The target was a RimJ/RimL family protein N-acetyltransferase from Rhizomicrobium, with the sequence: MPISEVKIPHIETPRLILRGPRPEDFAPMLAMWQDPEVLTYFHSTGFSREDVWGRYLRIFGMWAVMGFGFFVVEDKASGAFAGVAGVFDTKRELDPPVPEGMPEAGWVLARAFHGKGYGTECMQAVFAWADEALNGPEIFCIMNPENQGSIRVAEKCGFAPWYICEHGGHPTKVMRRAPHGKPVTVA

The starting design was a 67-residue minibinder: MDRLDYLLFLYFGGRPMSPKARKRMRKLMKQLAKELGLDPGSPEFDEWFKRQNPEFAKRRAAYEAAQ

Folding the sequences together gives this model.
């Protein structure tokens, strides 16, 4: 299947468009992945041009293979690249692992879009789509435990604490979300 | 041994974490217990922790069998 034939949904929110990547998205995506403020809670000082190109290409591959993946997030008013967000499966090597095949959610926004509710806005739209399109699976996310901004976004989207794992030598918080706004079983 | 240190050893003792990372893990476990309204040294927190992933239950069973 040619990459131009991969179907990625188009989703609108009050301030955002969630869509498939375009060639012009690579430059701002690279800038985002190299921004120290964006990487504050990552255990990396930056990603190479090759690394980011790989991430860009994997968006299409994930959608083609899985029927879900990352969206590019676009600011509706300016047309600017705002980040990436979605549901995906990268076969995370967590210890202990999540159940096989459980989808992961993630979001990374460009610096200009931090602290203004854009994370919650985009991810609520992603989950509204996922709950219907994916037959409502439970979904997990991971974050650096110090990343209070991302934890707050997750909580507003219905994630609850699940467990703590080791990932890449670092303690990592794992949270899970039940579909359709249902409470997560904690017991 | 502090009960929380015991849990950290039991559930993560075999992981390749630096001393700094282990200290942060301990802090995270303590914070998690507080968020749940549980004493981090309590059997209730241990039992809750065990139930969250089958691997934790396996590690606890292996540890108990070795005692």
């Amino acid at each position: 299947m040619p990459i131009s034939e991969v179907k990625i949904p188009h989703i609108e929110t009050p301030r955002l468009i969630l869509r498939g990547p375009r060639p012009e998205d690579f430059a701002p995506m690279l800038a985002m992945w190299q921004d120290p403020e964006v990487l504050t809670y990552f255990h990396s000082t930056g990603f190479s041009r090759e690394d980011v190109w790989g991430r860009y290409l994997r968006i299409f591959g994930m959608w083609a293979v899985m029927g879900f993946g990352f969206f590019v997030v676009e600011d509706k008013a300016s047309g600017a690249f705002a980040g990436v967000a979605g549901v995906f499966d990268t076969k995370r090597e967590l210890d202990p692992p999540v159940p096989e095949g459980m989808p992961e959610a993630g979001w990374v926004l460009a610096r200009a879009f931090h602290g203004k509710g854009y994370g919650t806005e985009c991810m609520q739209a992603v989950f509204a789509w996922a709950d219907e399109a994916l037959n409502g699976p439970e979904i997990f996310c991971i974050m650096n435990p110090e990343n209070q901004g991302s934890i707050r976004v997750a909580e507003k989207c219905g994630f609850a604490p699940w467990y703590i794992c080791e990932h890449g030598g670092h303690p990592t918080k794992v949270m899970r979300r039940a579909p359709h706004g249902k409470p997560v079983t904690v017991a | 041994m502090d009960r929380l240190d015991y849990l950290l050893f039991l559930y993560f003792g075999g992981r390749p974490m630096s001393p700094k990372a282990r200290k942060r893990m301990r802090k995270l476990m303590k914070q998690l217990a507080k968020e749940l309204g549980l004493d981090p040294g309590s059997p209730e927190f241990d039992e809750w922790f065990k139930r969250q992933n089958p691997e934790f239950a396996k590690r606890r069973a292996a540890y108990e069998a070795a005692q």

The site combined target strands, carrying W162, Y163, I164, E166, P171 and K173, with loops carrying D95, P96, P97 and P145. In what follows, residues numbered 95 or higher belong to the target, and lower numbers to the binder.

The binder's F12, in helix 1, and M25, L28, M29 and L32, in helix 2, gathered around target I164. Q52, at the end of helix 3, met W162, while N53 and the helix 4 residues E55 and F56 lay against P96. Salt bridges joined R15 to D95 and E166, E35 to K173, and R59 to D95.

All structures and binding outcomes here were computed, and none was measured. Each trial made substitutions in the working design, the best so far, and was compared with it.

## Trial 1: M25H and Q52Y

With M25H and Q52Y swapped in, the binder was predicted to be much weaker. M25 had rested on target I164, E166 and P171, while Q52 lay against W162 and Y163 and hydrogen-bonded to W162 through its own backbone. The variant could not be placed reliably, so its contacts were unknown. A polar histidine may have suited the largely nonpolar patch poorly, or tyrosine may have been too bulky.

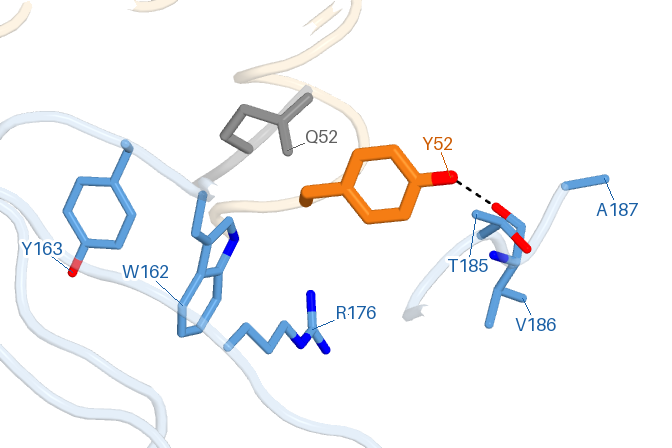
Q52Y beside target W162, Y163 and R176, with the old side chain gray, the new one orange and target residues blue. Only one of the repeated predictions is pictured each time, with dashes for its possible hydrogen bonds; the text follows the consensus of the predictions, so the two can differ.

## Trial 2: E35G and N53D

The substitutions were E35G and N53D, and the modelled hold on the target became far looser. No trustworthy pose emerged. Glycine could not keep E35's salt bridge to target K173, and it tends to destabilize helices. N53 had hydrogen-bonded to Y163 and the backbone of P97; aspartate lacks the amide group that can donate to a backbone carbonyl. Either could have been responsible.

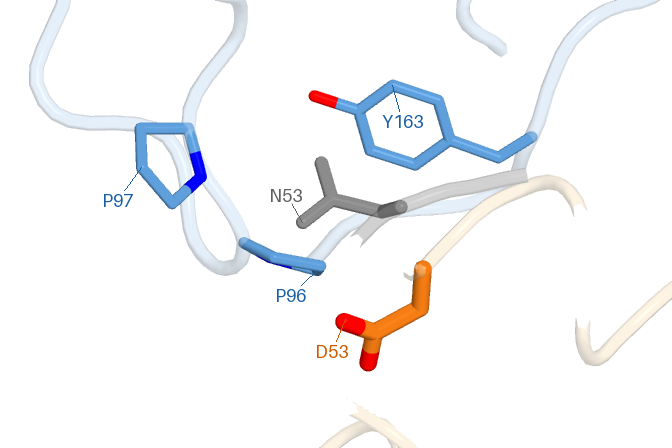
N53D near target P96, P97 and Y163, with the variant laid onto the earlier pose.

## Trial 3: R24L and E55Q

The R24L and E55Q pair hurt predicted binding. In helix 2, L24 kept arginine's contact with target P171 and added P145, and Q55 stayed on P96. Elsewhere, A21 reached P171, but F12 left C165, and M17 and M25 left E166. Those losses may have outweighed the local gains.

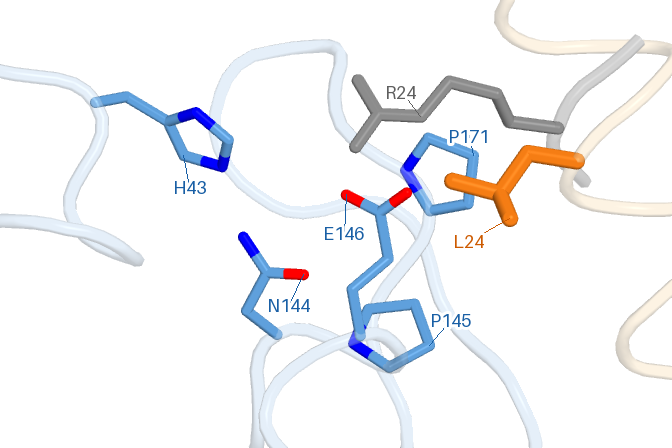
R24L near target P145, E146 and P171.

## Trial 4: R15D and P16L

Under R15D and P16L, the computed affinity moved downward. R15, in the loop after helix 1, had paired with target D95 and E166, whereas P16 had only grazed the target. Neither replacement made a lasting contact, and M25 lost E166. Putting a negative charge near acidic residues was a likely cost, though removing proline may also have loosened the loop.

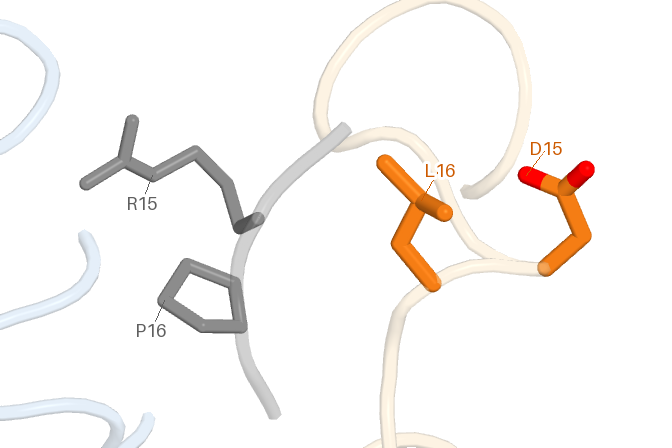
R15D and P16L, with the old binder laid onto the new pose and no target residue close enough to draw.

## Trial 5: L28I and F56Y

L28I with F56Y greatly weakened predicted binding. L28 had sat among target P145, I164 and P171, and F56 against P96 and Y163. The model gave no dependable pose for the variant. Isoleucine branches closer to the backbone and tyrosine adds a hydroxyl, so either might have disturbed a close fit.

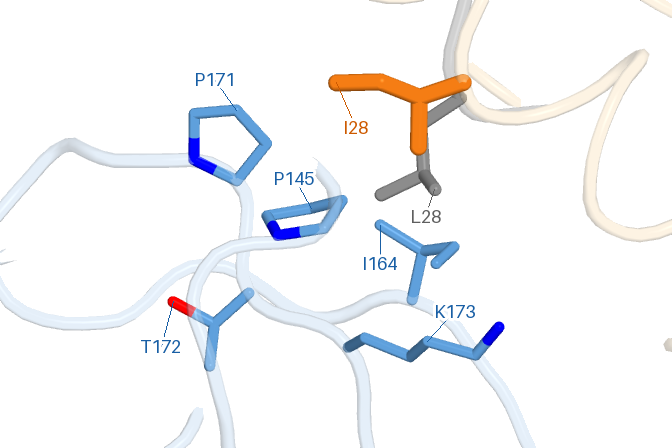
L28I among target P145, I164 and P171.

## Trial 6: L28N and F56M

Against the working design, the L28N and F56M variant was predicted to bind far more weakly. N28 retained only target P145, and M56 kept P96 but lost Y163. F12 also left I164. New contacts, from R24 to H170, L32 to Y163 and W48 to W162, apparently did not compensate. A polar amide was probably a poor cover for the nonpolar I164 and P171.

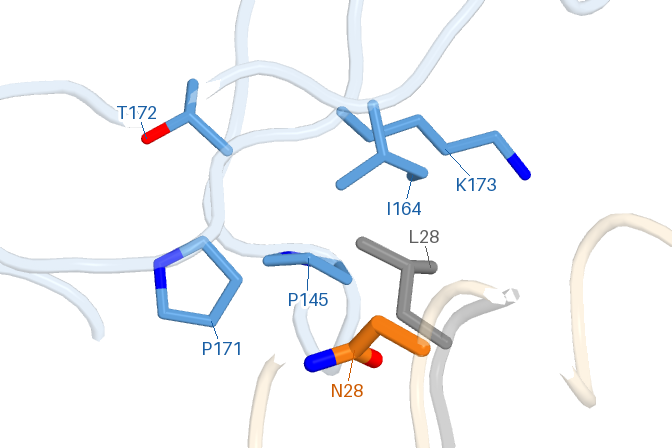
L28N among target P145, I164 and P171.

## Trial 7: F12Q and Q52R

Swapping in F12Q and Q52R gave a much weaker binder in the model, with no reliable pose. Glutamine replaced the ring that had covered target I164 and C165. Arginine put a long, positive side chain near W162 and the target's own R176. Lost nonpolar packing and charge repulsion were both plausible causes.

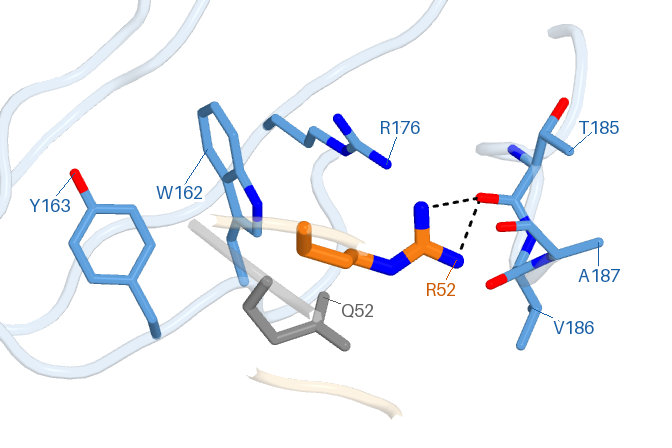
Q52R near target W162, Y163 and R176.

## Trial 8: R51K and R59F

The changes were R51K and R59F, and the predicted grip loosened sharply. The variant's position on the target was uncertain. R51, in helix 3, had made no consistent contact, but R59 had formed a salt bridge with target D95, which phenylalanine cannot do. Position 59 was therefore the likelier source of the loss.

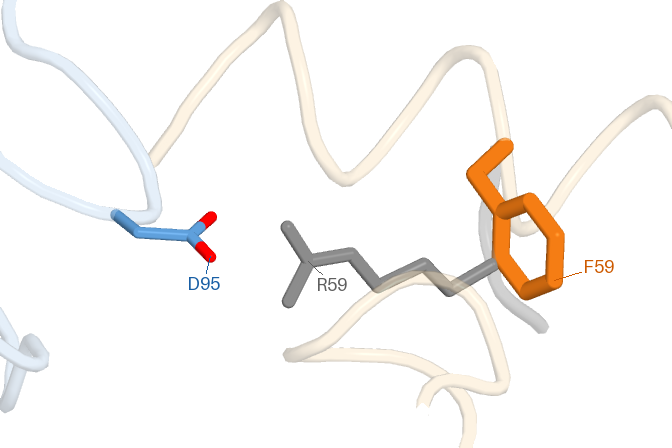
R59F beside target D95.

## Trial 9: R15K and R51Q

The R15K and R51Q pair hurt modelled binding. K15 preserved the packing and salt bridges with target D95 and E166, and Q51, like the arginine before it, stayed off the target. The contacts did not explain the result.

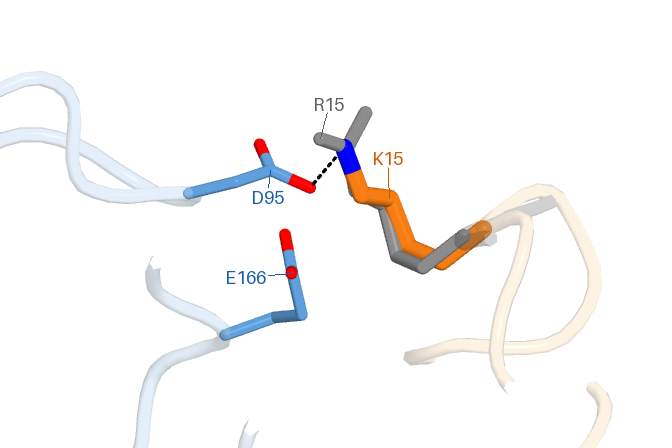
R15K with target D95 and E166.

## Trial 10: W48Y and N53V

Under W48Y and N53V, the predicted affinity rose greatly, and this variant became the working design. W48, in helix 3, had only brushed target W162, whereas Y48 hydrogen-bonded to its backbone. V53 gave up asparagine's hydrogen bonds and packed against P96 and Y163, rings well suited to a small nonpolar partner.

Helix 1 changed its contacts too. Y11 now touched P96 and I164 and hydrogen-bonded to the I164 backbone, while F12 left I164 and C165, and R15 stopped packing on D95. The gain may have come from either substitution or from this wider rearrangement.

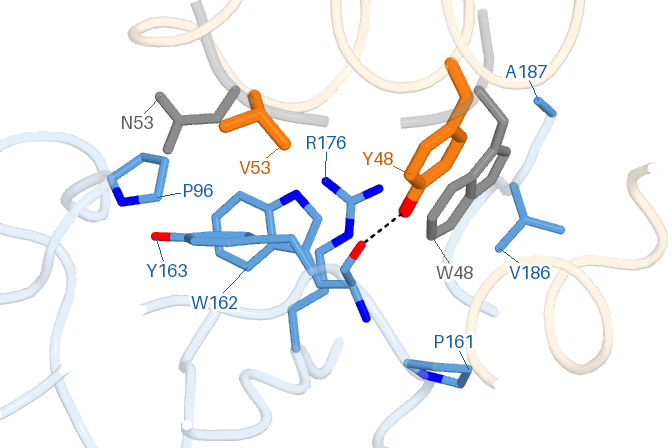
W48Y and N53V with target P96, W162 and Y163.

## Trial 11: V53A and R59K

V53A with R59K greatly weakened computed binding. A53 no longer held target P96 and Y163, and K59 did not sustain the salt bridge to D95. Y11 lost its packing on I164, although L36 gained P161. Each substitution kept the chemical class but shortened the side chain, which suggested that reach mattered.

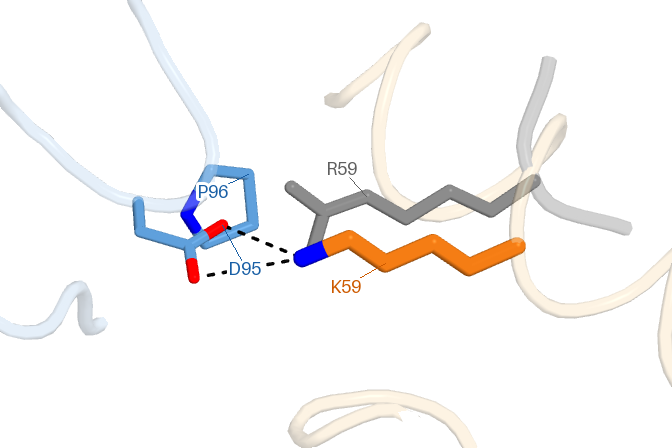
R59K near target D95 and P96.

## Trial 12: Y48M and Q52M

Compared with the working design, the Y48M and Q52M variant was expected to bind much more weakly. M48 lost the hydrogen bond to the target's W162 backbone. M52 kept its own backbone bond to W162 and packed on W162 and V186, but lacked the bond that Q52 had by now formed with R176. F12 also left D95 and E166. Nonpolar packing seemed a poor replacement for helix 3's side-chain hydrogen bonds.

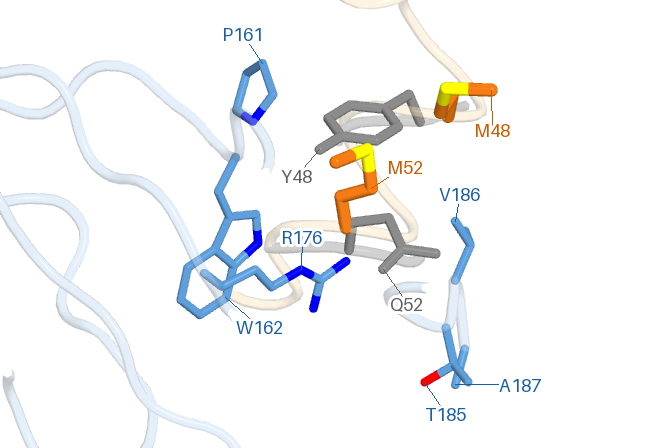
Y48M and Q52M near target W162, R176 and V186.

## Trial 13: M25L and L28V

With M25L and L28V swapped in, the binder came out weaker in the prediction. L25 kept target P171 but lost I164, while V28 kept P145 and I164 but lost P171. F12 lost D95 as well. The shorter side chains apparently could no longer span I164 and P171.

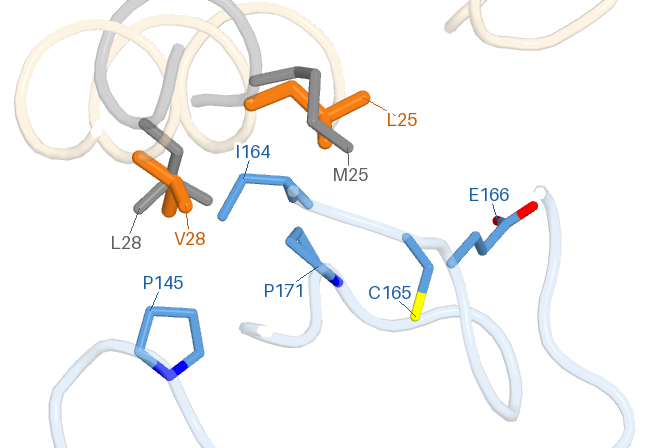
M25L and L28V against target P145, I164 and P171.

## Trial 14: E55Y and R59H

The substitutions were E55Y and R59H, both in helix 4, and the modelled hold became far looser. E55 had lain on target P96 and P97, but Y55 kept only P97. H59, shorter than arginine and mostly uncharged, scarcely reached D95. Y11 lost its packing and hydrogen bond with I164. These losses probably outweighed new contacts from Q52 to V186 and P54 to P99.

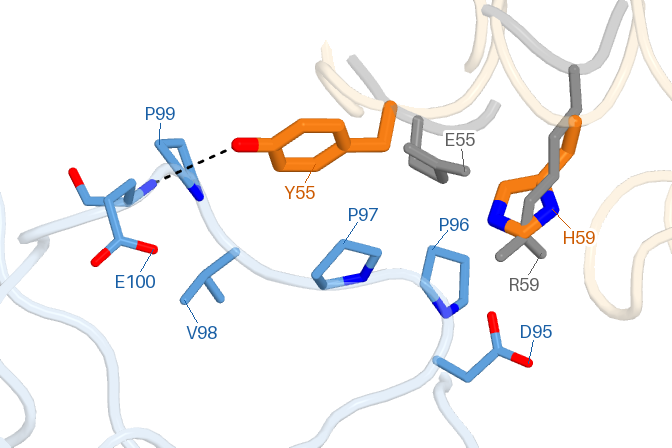
E55Y and R59H beside target D95, P96 and P97.

## Trial 15: Y11H and M25F

The Y11H and M25F pair helped predicted binding and was carried into the working design. H11 kept the hydrogen bond to the target's I164 backbone and the contact with P96, and packed on Y163 in place of I164. F25 retained I164 and P171 and added E166, while F12 traded E166 for P96. A broad nonpolar ring may have covered this patch better than histidine, leucine or methionine, though F25's share could not be separated from H11's.

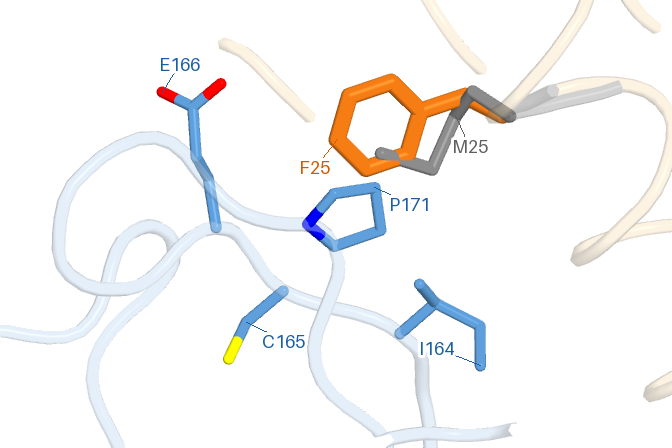
M25F against target I164, E166 and P171.

## Trial 16: L28M and E35M

Under L28M and E35M, the computed affinity fell steeply, and no dependable pose was found. L28 had fitted among target P145, I164 and P171, where a flexible methionine may have sat less well. E35 had touched P161 and paired with K173, and an uncharged replacement could not keep that salt bridge.

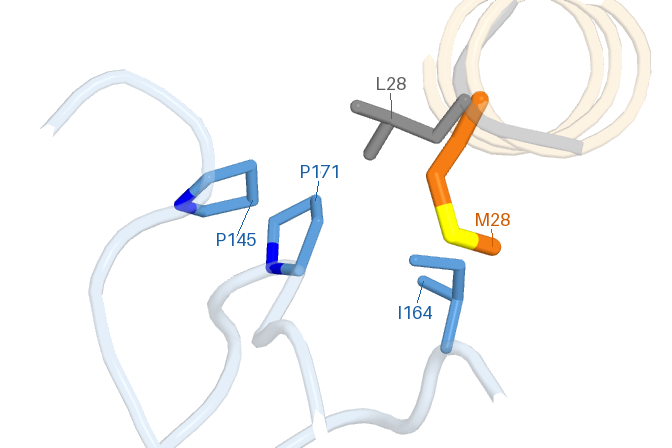
L28M near target P145, I164 and P171, with the variant laid onto the earlier pose.

## Trial 17: R15M and L28F

R15M with L28F greatly weakened predicted binding. The variant could not be placed with confidence. Methionine removed the charge that had paired with target D95 and E166, and phenylalanine may have crowded the space beside P145, I164 and P171.

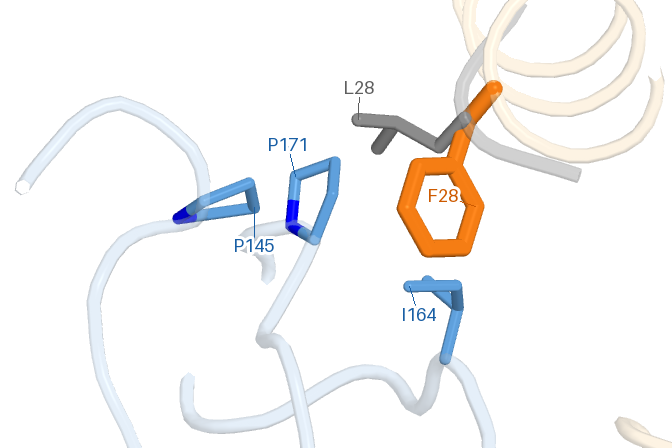
L28F near target P145, I164 and P171, with the variant overlaid on the earlier pose.

## Trial 18: R15L and E35D

Set against the working design, the R15L and E35D variant bound far more weakly in the model. D35 preserved the contact with target P161 and the salt bridge to K173. L15, however, made no lasting contact, and F12 lost P96. Losing the salt bridges to D95 and E166 was the more likely cause, although R15L was not tested alone.

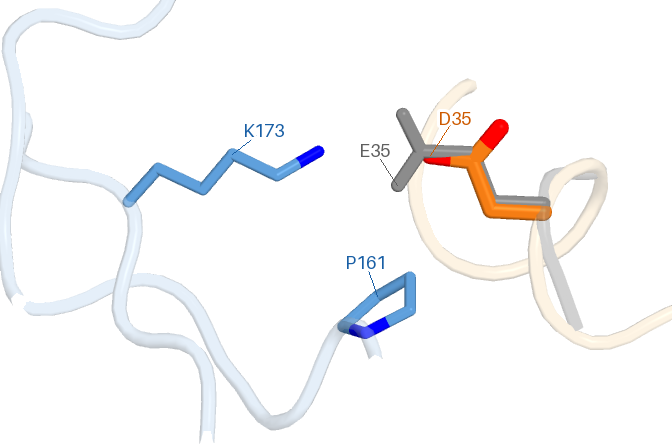
E35D with target P161 and K173.

## The final design

The best design came from trial 15 and carried Y11H, M25F, W48Y and N53V. It was predicted to bind far better than the start, with a confidently modelled interface.

Its sequence was: MDRLDYLLFLHFGGRPMSPKARKRFRKLMKQLAKELGLDPGSPEFDEYFKRQVPEFAKRRAAYEAAQ

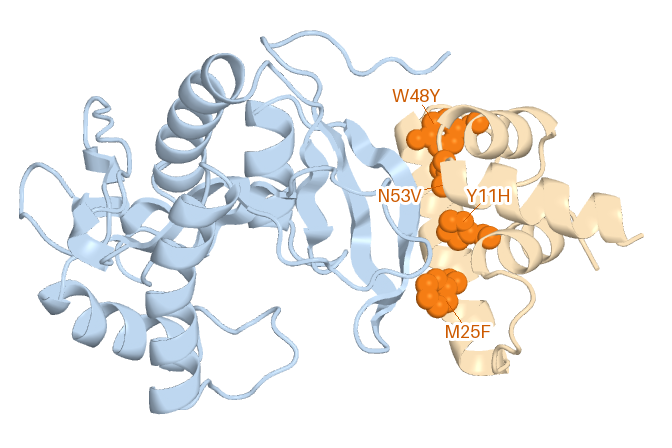
The final complex, with the target pale blue, the binder pale orange and side chains that differ from the start as orange spheres.

## What the predictions favored

Because substitutions came in pairs, each single-position preference remained an inference. Over target P145, I164 and P171, the predictions favored nonpolar side chains of the right shape: phenylalanine at binder position 25 and leucine at 28, with M29 alongside. Every variant that replaced L28 fared worse, whether the new residue was smaller, larger, polar or similar in size.

Along the strand from W162 to I164, they favored hydrogen bonds to the target backbone, from histidine or tyrosine at 11 and tyrosine at 48, with glutamine at 52 bonding to W162 and R176. Around P96 and Y163, they favored valine at 53, with F12 and E55 also resting on P96 and phenylalanine retained at 56.

Among the charges, they favored arginine at 15 and 59, facing the acidic D95 and E166, and glutamate at 35, facing K173. Variants with lysine in place of either arginine fared worse. The changes to avoid were removing or reversing these charges, shortening side chains that just reached the target, putting polar groups on the nonpolar patch, and trading helix 3's hydrogen bonds for packing alone.